Antibody Fv variants against a Ruminococcus thioesterase-like protein

The target is the fluoroacetyl-CoA-specific thioesterase-like domain-containing protein from Ruminococcus.

Target sequence: MKDITIGLTGTSELTVSENELAKNVGSGSLEVFATPVMIMLMEKAACSCITEYLEGDETTVGTEMNVKHTSATPKNMKVCAEAELLEVNGRELIFSVKAYDEAGDIGSGIHKRFLVYGDKFIQKTYSKI

Starting Fv, numbered sequentially along each chain: VH: QVQLVQSGAEVKKPGASVKVSCKASGYTFTDYDINWVRQAPRQGLEWMGMINPDYGTTRYAQKFKDRVTMTRDTSTSTVYMELSSLRSEDTAVYYCAREGLNENGEIVVYWGQGTLVTVSS VL: DIVMTQTPLSLSVTPGQPASISCRSSESLLGPLGPTSLYWYLHKPGQPPQLLIYLVNKRASGVPDRFSGSGSGTDFTLKISRVEAEDVGVYYCMQDEDFPTTFGGGTKVEIK

The two are predicted to dock like this:
Amino acid sequence: MKDITIGLTGTSELTVSENELAKNVGSGSLEVFATPVMIMLMEKAACSCITEYLEGDETTVGTEMNVKHTSATPKNMKVCAEAELLEVNGRELIFSVKAYDEAGDIGSGIHKRFLVYGDKFIQKTYSKI
Amino acid sequence: QVQLVQSGAEVKKPGASVKVSCKASGYTFTDYDINWVRQAPRQGLEWMGMINPDYGTTRYAQKFKDRVTMTRDTSTSTVYMELSSLRSEDTAVYYCAREGLNENGEIVVYWGQGTLVTVSS
Amino acid sequence: DIVMTQTPLSLSVTPGQPASISCRSSESLLGPLGPTSLYWYLHKPGQPPQLLIYLVNKRASGVPDRFSGSGSGTDFTLKISRVEAEDVGVYYCMQDEDFPTTFGGGTKVEIK
Repeated sequence: MKDITIGLTGTSELTVSENELAKNVGSGSLEVFATPVMIMLMEKAACSCITEYLEGDETTVGTEMNVKHTSATPKNMKVCAEAELLEVNGRELIFSVKAYDEAGDIGSGIHKRFLVYGDKFIQKTYSKI
Repeated sequence: QVQLVQSGAEVKKPGASVKVSCKASGYTFTDYDINWVRQAPRQGLEWMGMINPDYGTTRYAQKFKDRVTMTRDTSTSTVYMELSSLRSEDTAVYYCAREGLNENGEIVVYWGQGTLVTVSS
Repeated sequence: DIVMTQTPLSLSVTPGQPASISCRSSESLLGPLGPTSLYWYLHKPGQPPQLLIYLVNKRASGVPDRFSGSGSGTDFTLKISRVEAEDVGVYYCMQDEDFPTTFGGGTKVEIK
């Protein structure tokens, strides 16, 4: 990994379509923006903070997502997630994450990722039998 | 069947270079990294580095970083390890190795037969 | 680099008796995701190294069940329940959890 500094930021966004509603994802029964999709968007934002610092087959995998989803979002509204790198502890990376829609904040929390070597990590994962 | 066949033994003088080849067969060459490990007389095993044969990207142990170059030729399914500025301490058996999974998901490692490089004046 | 320290440096074992080899890492090899990439090899003169144990405690294909591995964090152990003549050689632990890959210094096992 190239030298990385605390305070790197990243963003990710989408417009809520049929595919992002809780009813259609299967995480709830209502036609509102699904919590798991908000979490996915936050994770994408965190990955984007550090993508240019990864070398060779380096990547990161998520190890913890501790967030609150505090406001519902209707279909057709834009949602944005933002992440900031807070700590680097060896191969552990800790981010603040937040999300907002066109009306305001909809969620926030802490996300942790761990640096892995992609080919070896996949091989190790597939050896679990 | 997976096979790694290395080039023959070499005798070199201090300051010269050596290039050891490792020809792979029995699998898709670009799907697996090749590692290089050596053992000097009365010494333990020492990891030198690795090459991804698909992209040609390499990672080297710090000890060898300035003296080792690993390359591949995908048309012949062969990797090469070149060690320059040889010293008597570089006298060793050099191995290439490929780690992977068998059809049962078990880790297997295939090794070349080893190449003795002797550095003497 | 992570230093792997093996003890003892050598063992002289009566055939049929157990043997135990210790490997200690200079840093914890614990990670949050799956088993530790800790391996055991047997190296006999004139042959390439032979993988015995991968991921701390999994026997490689064709390895007899008298070989077992255990451990976590910084402390790892290879056990041979009953040593046989074919088990003679130098045993190495190897970590591949963090770059670069590093081997232990080796433990020579002999029959007395």

All structures here are computer models, and every effect on binding is predicted from them rather than measured.

1. The starting Fv is our first template, and the first candidate changes VL valine 56 to leucine, at a CDR-L2 position with no lasting target contact. The predicted effect on binding is neutral. Leucine does not engage the target either, which probably explains the result, and valine stays.

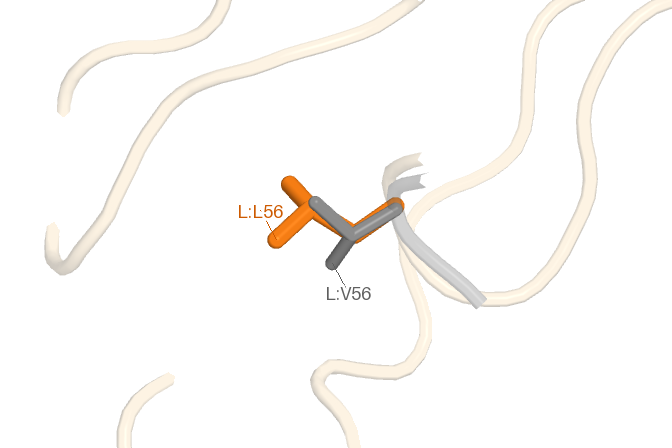
VL valine 56 to leucine, with the old side chain gray and the new one orange; target residues, blue in the close-ups, are too distant to appear here. Only one of the repeated predictions is pictured each time, with dashes for its possible hydrogen bonds; only those that persist from model to model count as bonds in the text.

2. VH glycine 105 to histidine adds a side chain in CDR-H3, where glycine only grazes target Tyr126 and Ser127. The mutation is classed as affinity-enhancing in the prediction. Histidine rests against target Ile129, just beyond the helix, apparently reaching surface that glycine cannot. This candidate becomes the template.

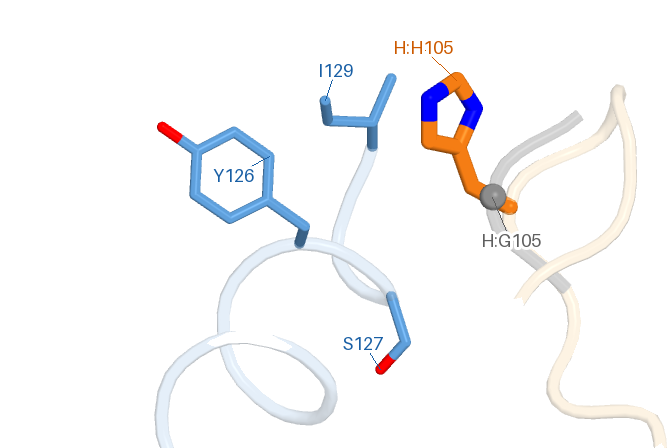
VH glycine 105 to histidine, with target Tyr126, Ser127 and Ile129.

3. VL proline 35 to isoleucine alters a CDR-L1 residue that lies against target Lys124 and makes a backbone hydrogen bond to it. Placed in the template, it shifts predicted binding favorably. Isoleucine loses that bond but contacts both target Phe121 and Lys124, and VL Asp96 now makes a backbone hydrogen bond to the lysine. Several neighboring contacts rearrange, though fuller hydrophobic cover of the helix is a plausible cause. The mutation is carried forward.

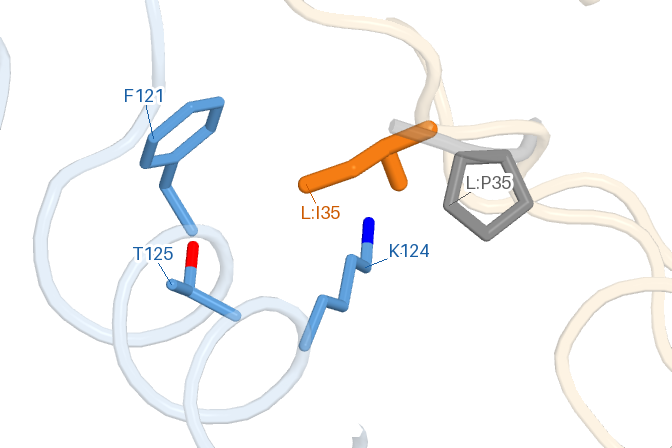
VL proline 35 to isoleucine, with target Phe121, Lys124 and Thr125.

4. VL aspartate 96 to phenylalanine replaces a CDR-L3 residue that sits against target Lys120 and forms a salt bridge with it, besides the backbone bond to Lys124. Predicted binding worsens sharply. The ring preserves the packing and the backbone bond but cannot pair with a charge. VH Asp33 picks up a salt bridge to target Lys120, apparently a poor substitute. The template keeps aspartate.

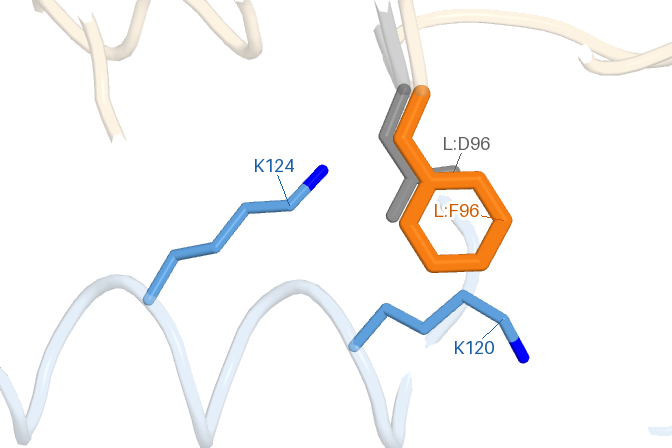
VL aspartate 96 to phenylalanine, with target Lys120 and Lys124.

5. VL proline 32 to methionine changes a CDR-L1 residue nestled against Val61, Phe114 and Val116 on the target's strands. Computed affinity falls steeply. Methionine touches target Thr63 and Phe114 but neither valine, and VL Leu33 loses its contact with Thr63. The compact, rigid proline probably fits this patch better than a long flexible chain, and it stays.

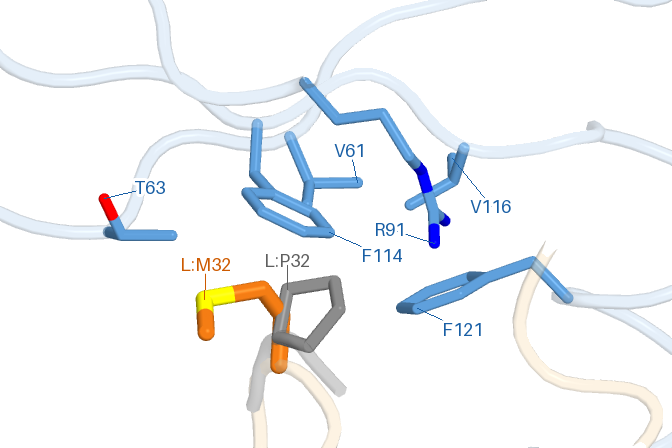
VL proline 32 to methionine, with target residues including Val61, Thr63, Phe114 and Val116.

6. VH histidine 105 to tyrosine enlarges the ring that meets target Ile129. It leaves predicted binding about as it is. Tyrosine keeps that contact and adds target Tyr126, while VH Gly100 loses its backbone hydrogen bond to target Gln123. Gain and loss may cancel, and histidine is retained.

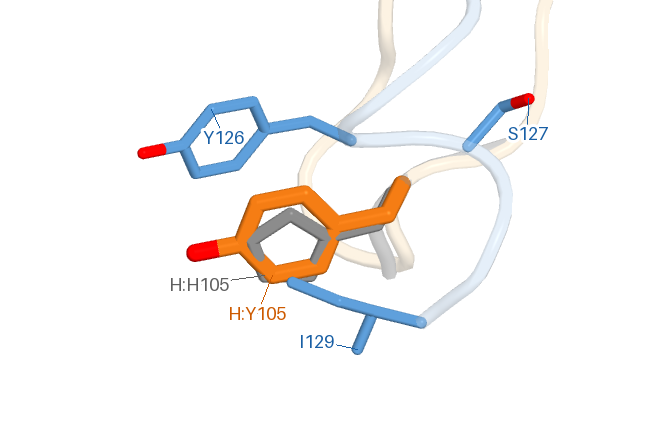
VH histidine 105 to tyrosine, with target Tyr126, Ser127 and Ile129.

7. VH leucine 101 to lysine puts a charge where CDR-H3 lies along Gln123, Tyr126 and Ser127 of the target helix. The predicted outlook for binding is negative. Lysine merely brushes Gln123, so the likely cost is the loss of leucine's nonpolar packing. The template is unchanged.

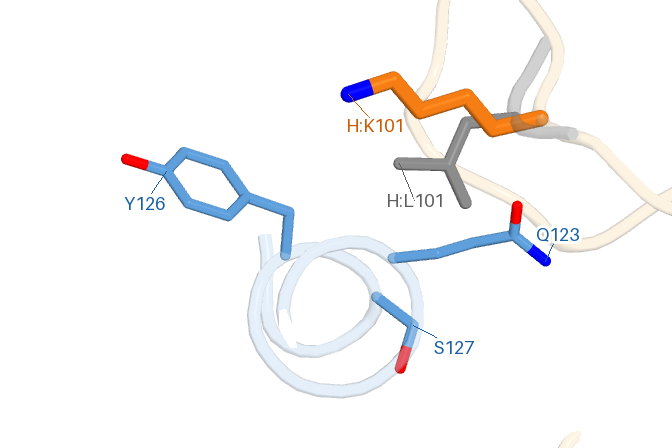
VH leucine 101 to lysine, with target Gln123, Tyr126 and Ser127.

8. This candidate combines VH leucine 101 to aspartate, at the same helix contact, with VL phenylalanine 99 to tyrosine, where CDR-L3 leans on target Tyr117. The prediction classes the pair as affinity-reducing. Aspartate makes no stable contact, whereas tyrosine keeps Tyr117 and adds a hydrogen bond to target Lys120. Losing leucine again is the likelier cause, although this candidate cannot separate the two mutations. Neither is kept.

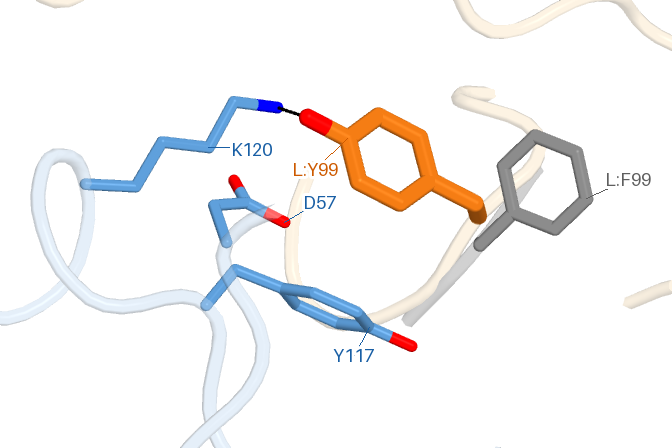
VL phenylalanine 99 to tyrosine, with target Asp57, Tyr117 and Lys120.

9. VL threonine 101 to glutamine lengthens a CDR-L3 residue that only just reaches target Lys120. In the template, it leaves modelled binding about where it was. Glutamine is equally peripheral and seems to find no useful partner, so threonine remains.

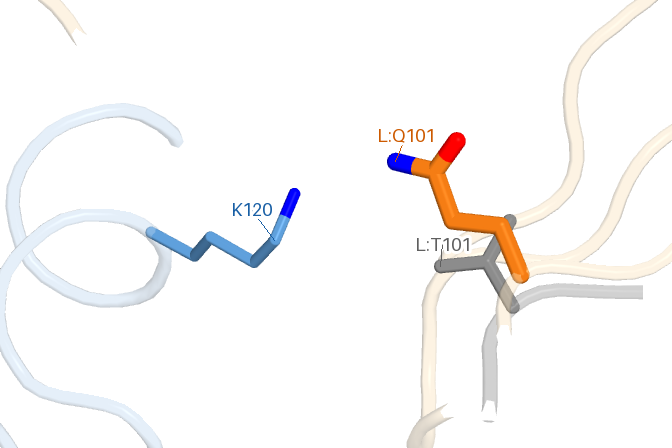
VL threonine 101 to glutamine, with target Lys120.

10. VL aspartate 98 to glycine removes a CDR-L3 side chain that contacts target Arg91 and hydrogen-bonds to target Tyr117. Binding is predicted to worsen. Both interactions vanish, and contacts shift elsewhere, including loss of the salt bridge between VH Arg59 and target Glu58. The missing side chain, perhaps together with a looser loop, would account for this. Aspartate stays.

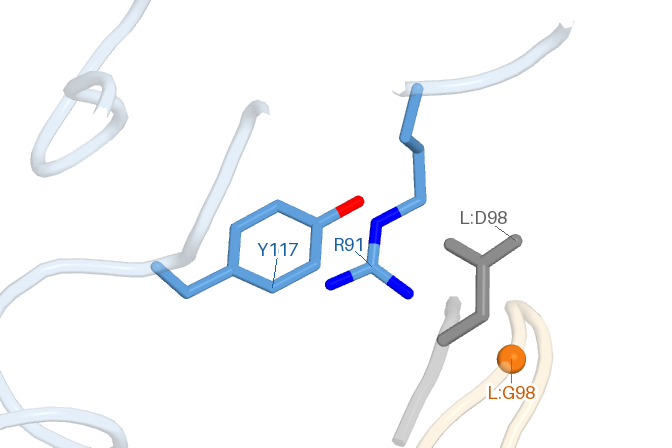
VL aspartate 98 to glycine, with target Arg91 and Tyr117.

11. VH threonine 57 to tyrosine comes together with VL threonine 101 to isoleucine. The first threonine, in CDR-H2, touches Gly56 in a target loop, and the second skims target Lys120. Computed affinity improves. Tyrosine spans target Gly56 and Asp57 and hydrogen-bonds to target Asp119. Isoleucine remains marginal, though nearby VL Phe99 gains contact with Lys120. The tyrosine's reach is an appealing explanation, but neither mutation is tested alone, and both enter the template.

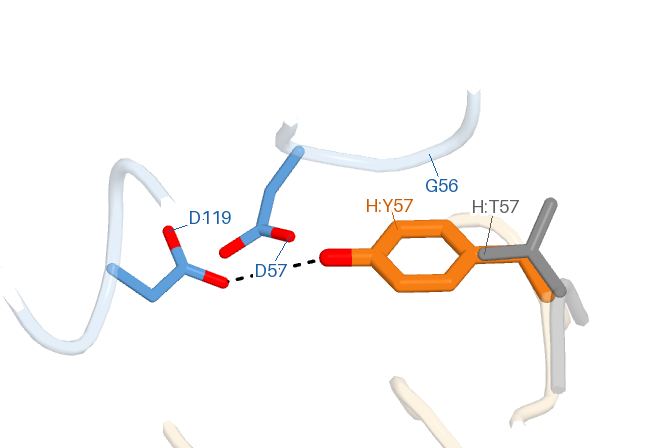
VH threonine 57 to tyrosine, with target Gly56, Asp57 and Asp119.

12. VH isoleucine 107 to leucine moves the branch point of a CDR-H3 side chain resting on target Ser127. It leaves expected binding essentially as is. Leucine gives up that contact and only grazes target Gln123, while VH Arg59 regains its salt bridge to target Glu58. The Ser127 contact may be minor, or its loss offset. The template keeps isoleucine.

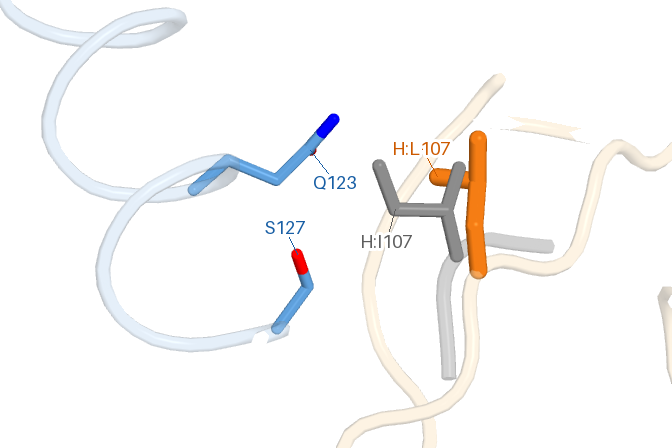
VH isoleucine 107 to leucine, with target Gln123 and Ser127.

13. VL phenylalanine 99 to tyrosine now appears alone, at a ring that contacts target Tyr117 and Lys120. The predicted binding outlook is neutral. Tyrosine makes the same two contacts, this time without a hydrogen bond, so its hydroxyl seems to add little. That supports blaming the VH mutation in candidate 8, although the template has since changed. Phenylalanine is retained.

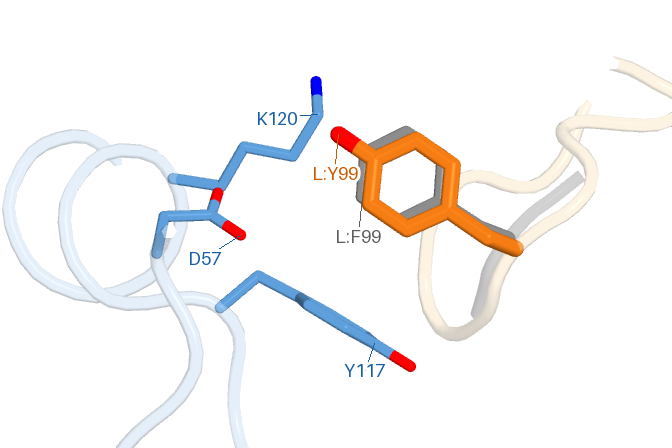
VL phenylalanine 99 to tyrosine, with target Asp57, Tyr117 and Lys120.

14. VL proline 32 to methionine returns on the current template, where proline still meets target Val61, Phe114 and Val116. It is classed as affinity-reducing in the prediction. Methionine reaches target Val61, Thr63, Phe114 and Phe121, but misses Val116, while VL Leu33 loses Val61 and VL Ile35 loses Phe121. It appears to take surface from its own neighbors, and it is not adopted.

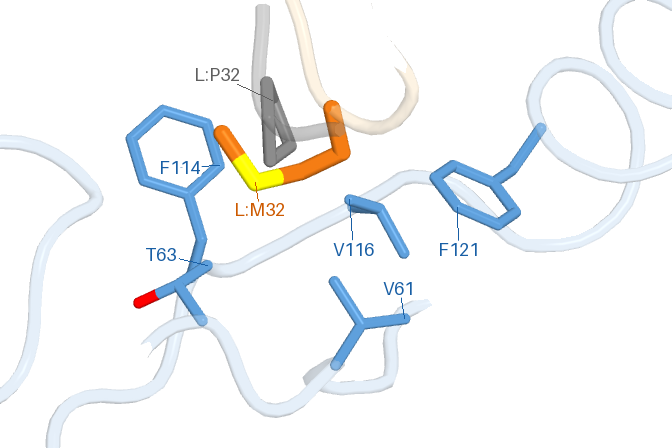
VL proline 32 to methionine, with target Val61, Thr63, Phe114, Val116 and Phe121.

15. VH histidine 105 to glutamine, at the contact with target Ile129, is paired with VL proline 32 to valine, on the hydrophobic strand patch. Computed affinity drops. Glutamine holds on to Ile129, and valine keeps target Val61 and Phe114 but trades Val116 for Phe121. The effects are not separated, yet every replacement of this proline loses Val116, which casts suspicion on the VL mutation. Neither is carried forward.

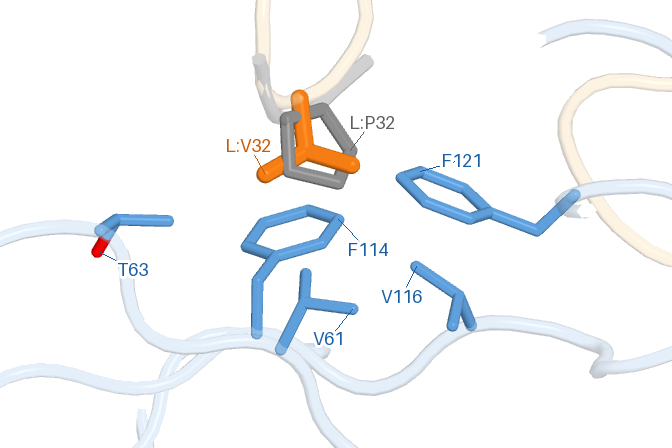
VL proline 32 to valine, with target Val61, Thr63, Phe114, Val116 and Phe121.

16. VL leucine 55 to aspartate places an acid where CDR-L2 lies against target Lys124. It weakens predicted binding. Aspartate keeps the contact and even forms a salt bridge, but the surrounding packing reorganizes, with VL Leu33 leaving target Val61 and VL Ile35 leaving target Phe121. Since VL Asp96 already pairs with this lysine, a second carboxylate may not repay the cost of shedding its water. Leucine stays.

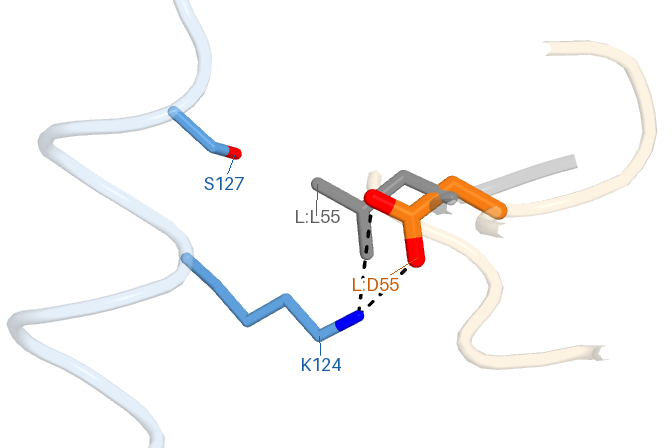
VL leucine 55 to aspartate, with target Lys124 and Ser127.

The best design overall is candidate 11, predicted to bind far better than the start, with a confidently modelled interface. It carries VH threonine 57 to tyrosine, VH glycine 105 to histidine, VL proline 35 to isoleucine and VL threonine 101 to isoleucine.

Final Fv: VH: QVQLVQSGAEVKKPGASVKVSCKASGYTFTDYDINWVRQAPRQGLEWMGMINPDYGYTRYAQKFKDRVTMTRDTSTSTVYMELSSLRSEDTAVYYCAREGLNENHEIVVYWGQGTLVTVSS VL: DIVMTQTPLSLSVTPGQPASISCRSSESLLGPLGITSLYWYLHKPGQPPQLLIYLVNKRASGVPDRFSGSGSGTDFTLKISRVEAEDVGVYYCMQDEDFPITFGGGTKVEIK

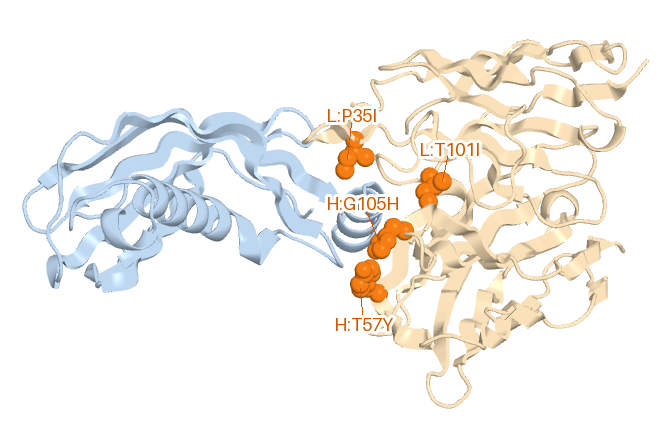
The whole final complex, with the target pale blue, the binder pale orange and side chains that differ from the start as orange spheres.

Against this target, the predictions favor a binder that covers the helix from Asp119 to Ser127 and pairs with its two lysines. VL Asp96 forms salt bridges to both, supported at target Lys120 by VH Glu99, which is never varied. Around these charges, aliphatic side chains are preferred at VH 101, VL 35 and VL 55, and histidine or tyrosine at VH 105 extends the contact to target Ile129.

On the target's strands, the predictions favor proline at VL 32 against Val61, Phe114 and Val116, with aspartate at VL 98 and either phenylalanine or tyrosine at VL 99 meeting target Tyr117. VH Tyr57 and VL Ile101 are favored as a pair. The models argue against charges in place of the helix-facing leucines, removal of the acids at VL 96 and 98, and a long flexible chain at VL 32, even when the substitution brings a new contact of its own.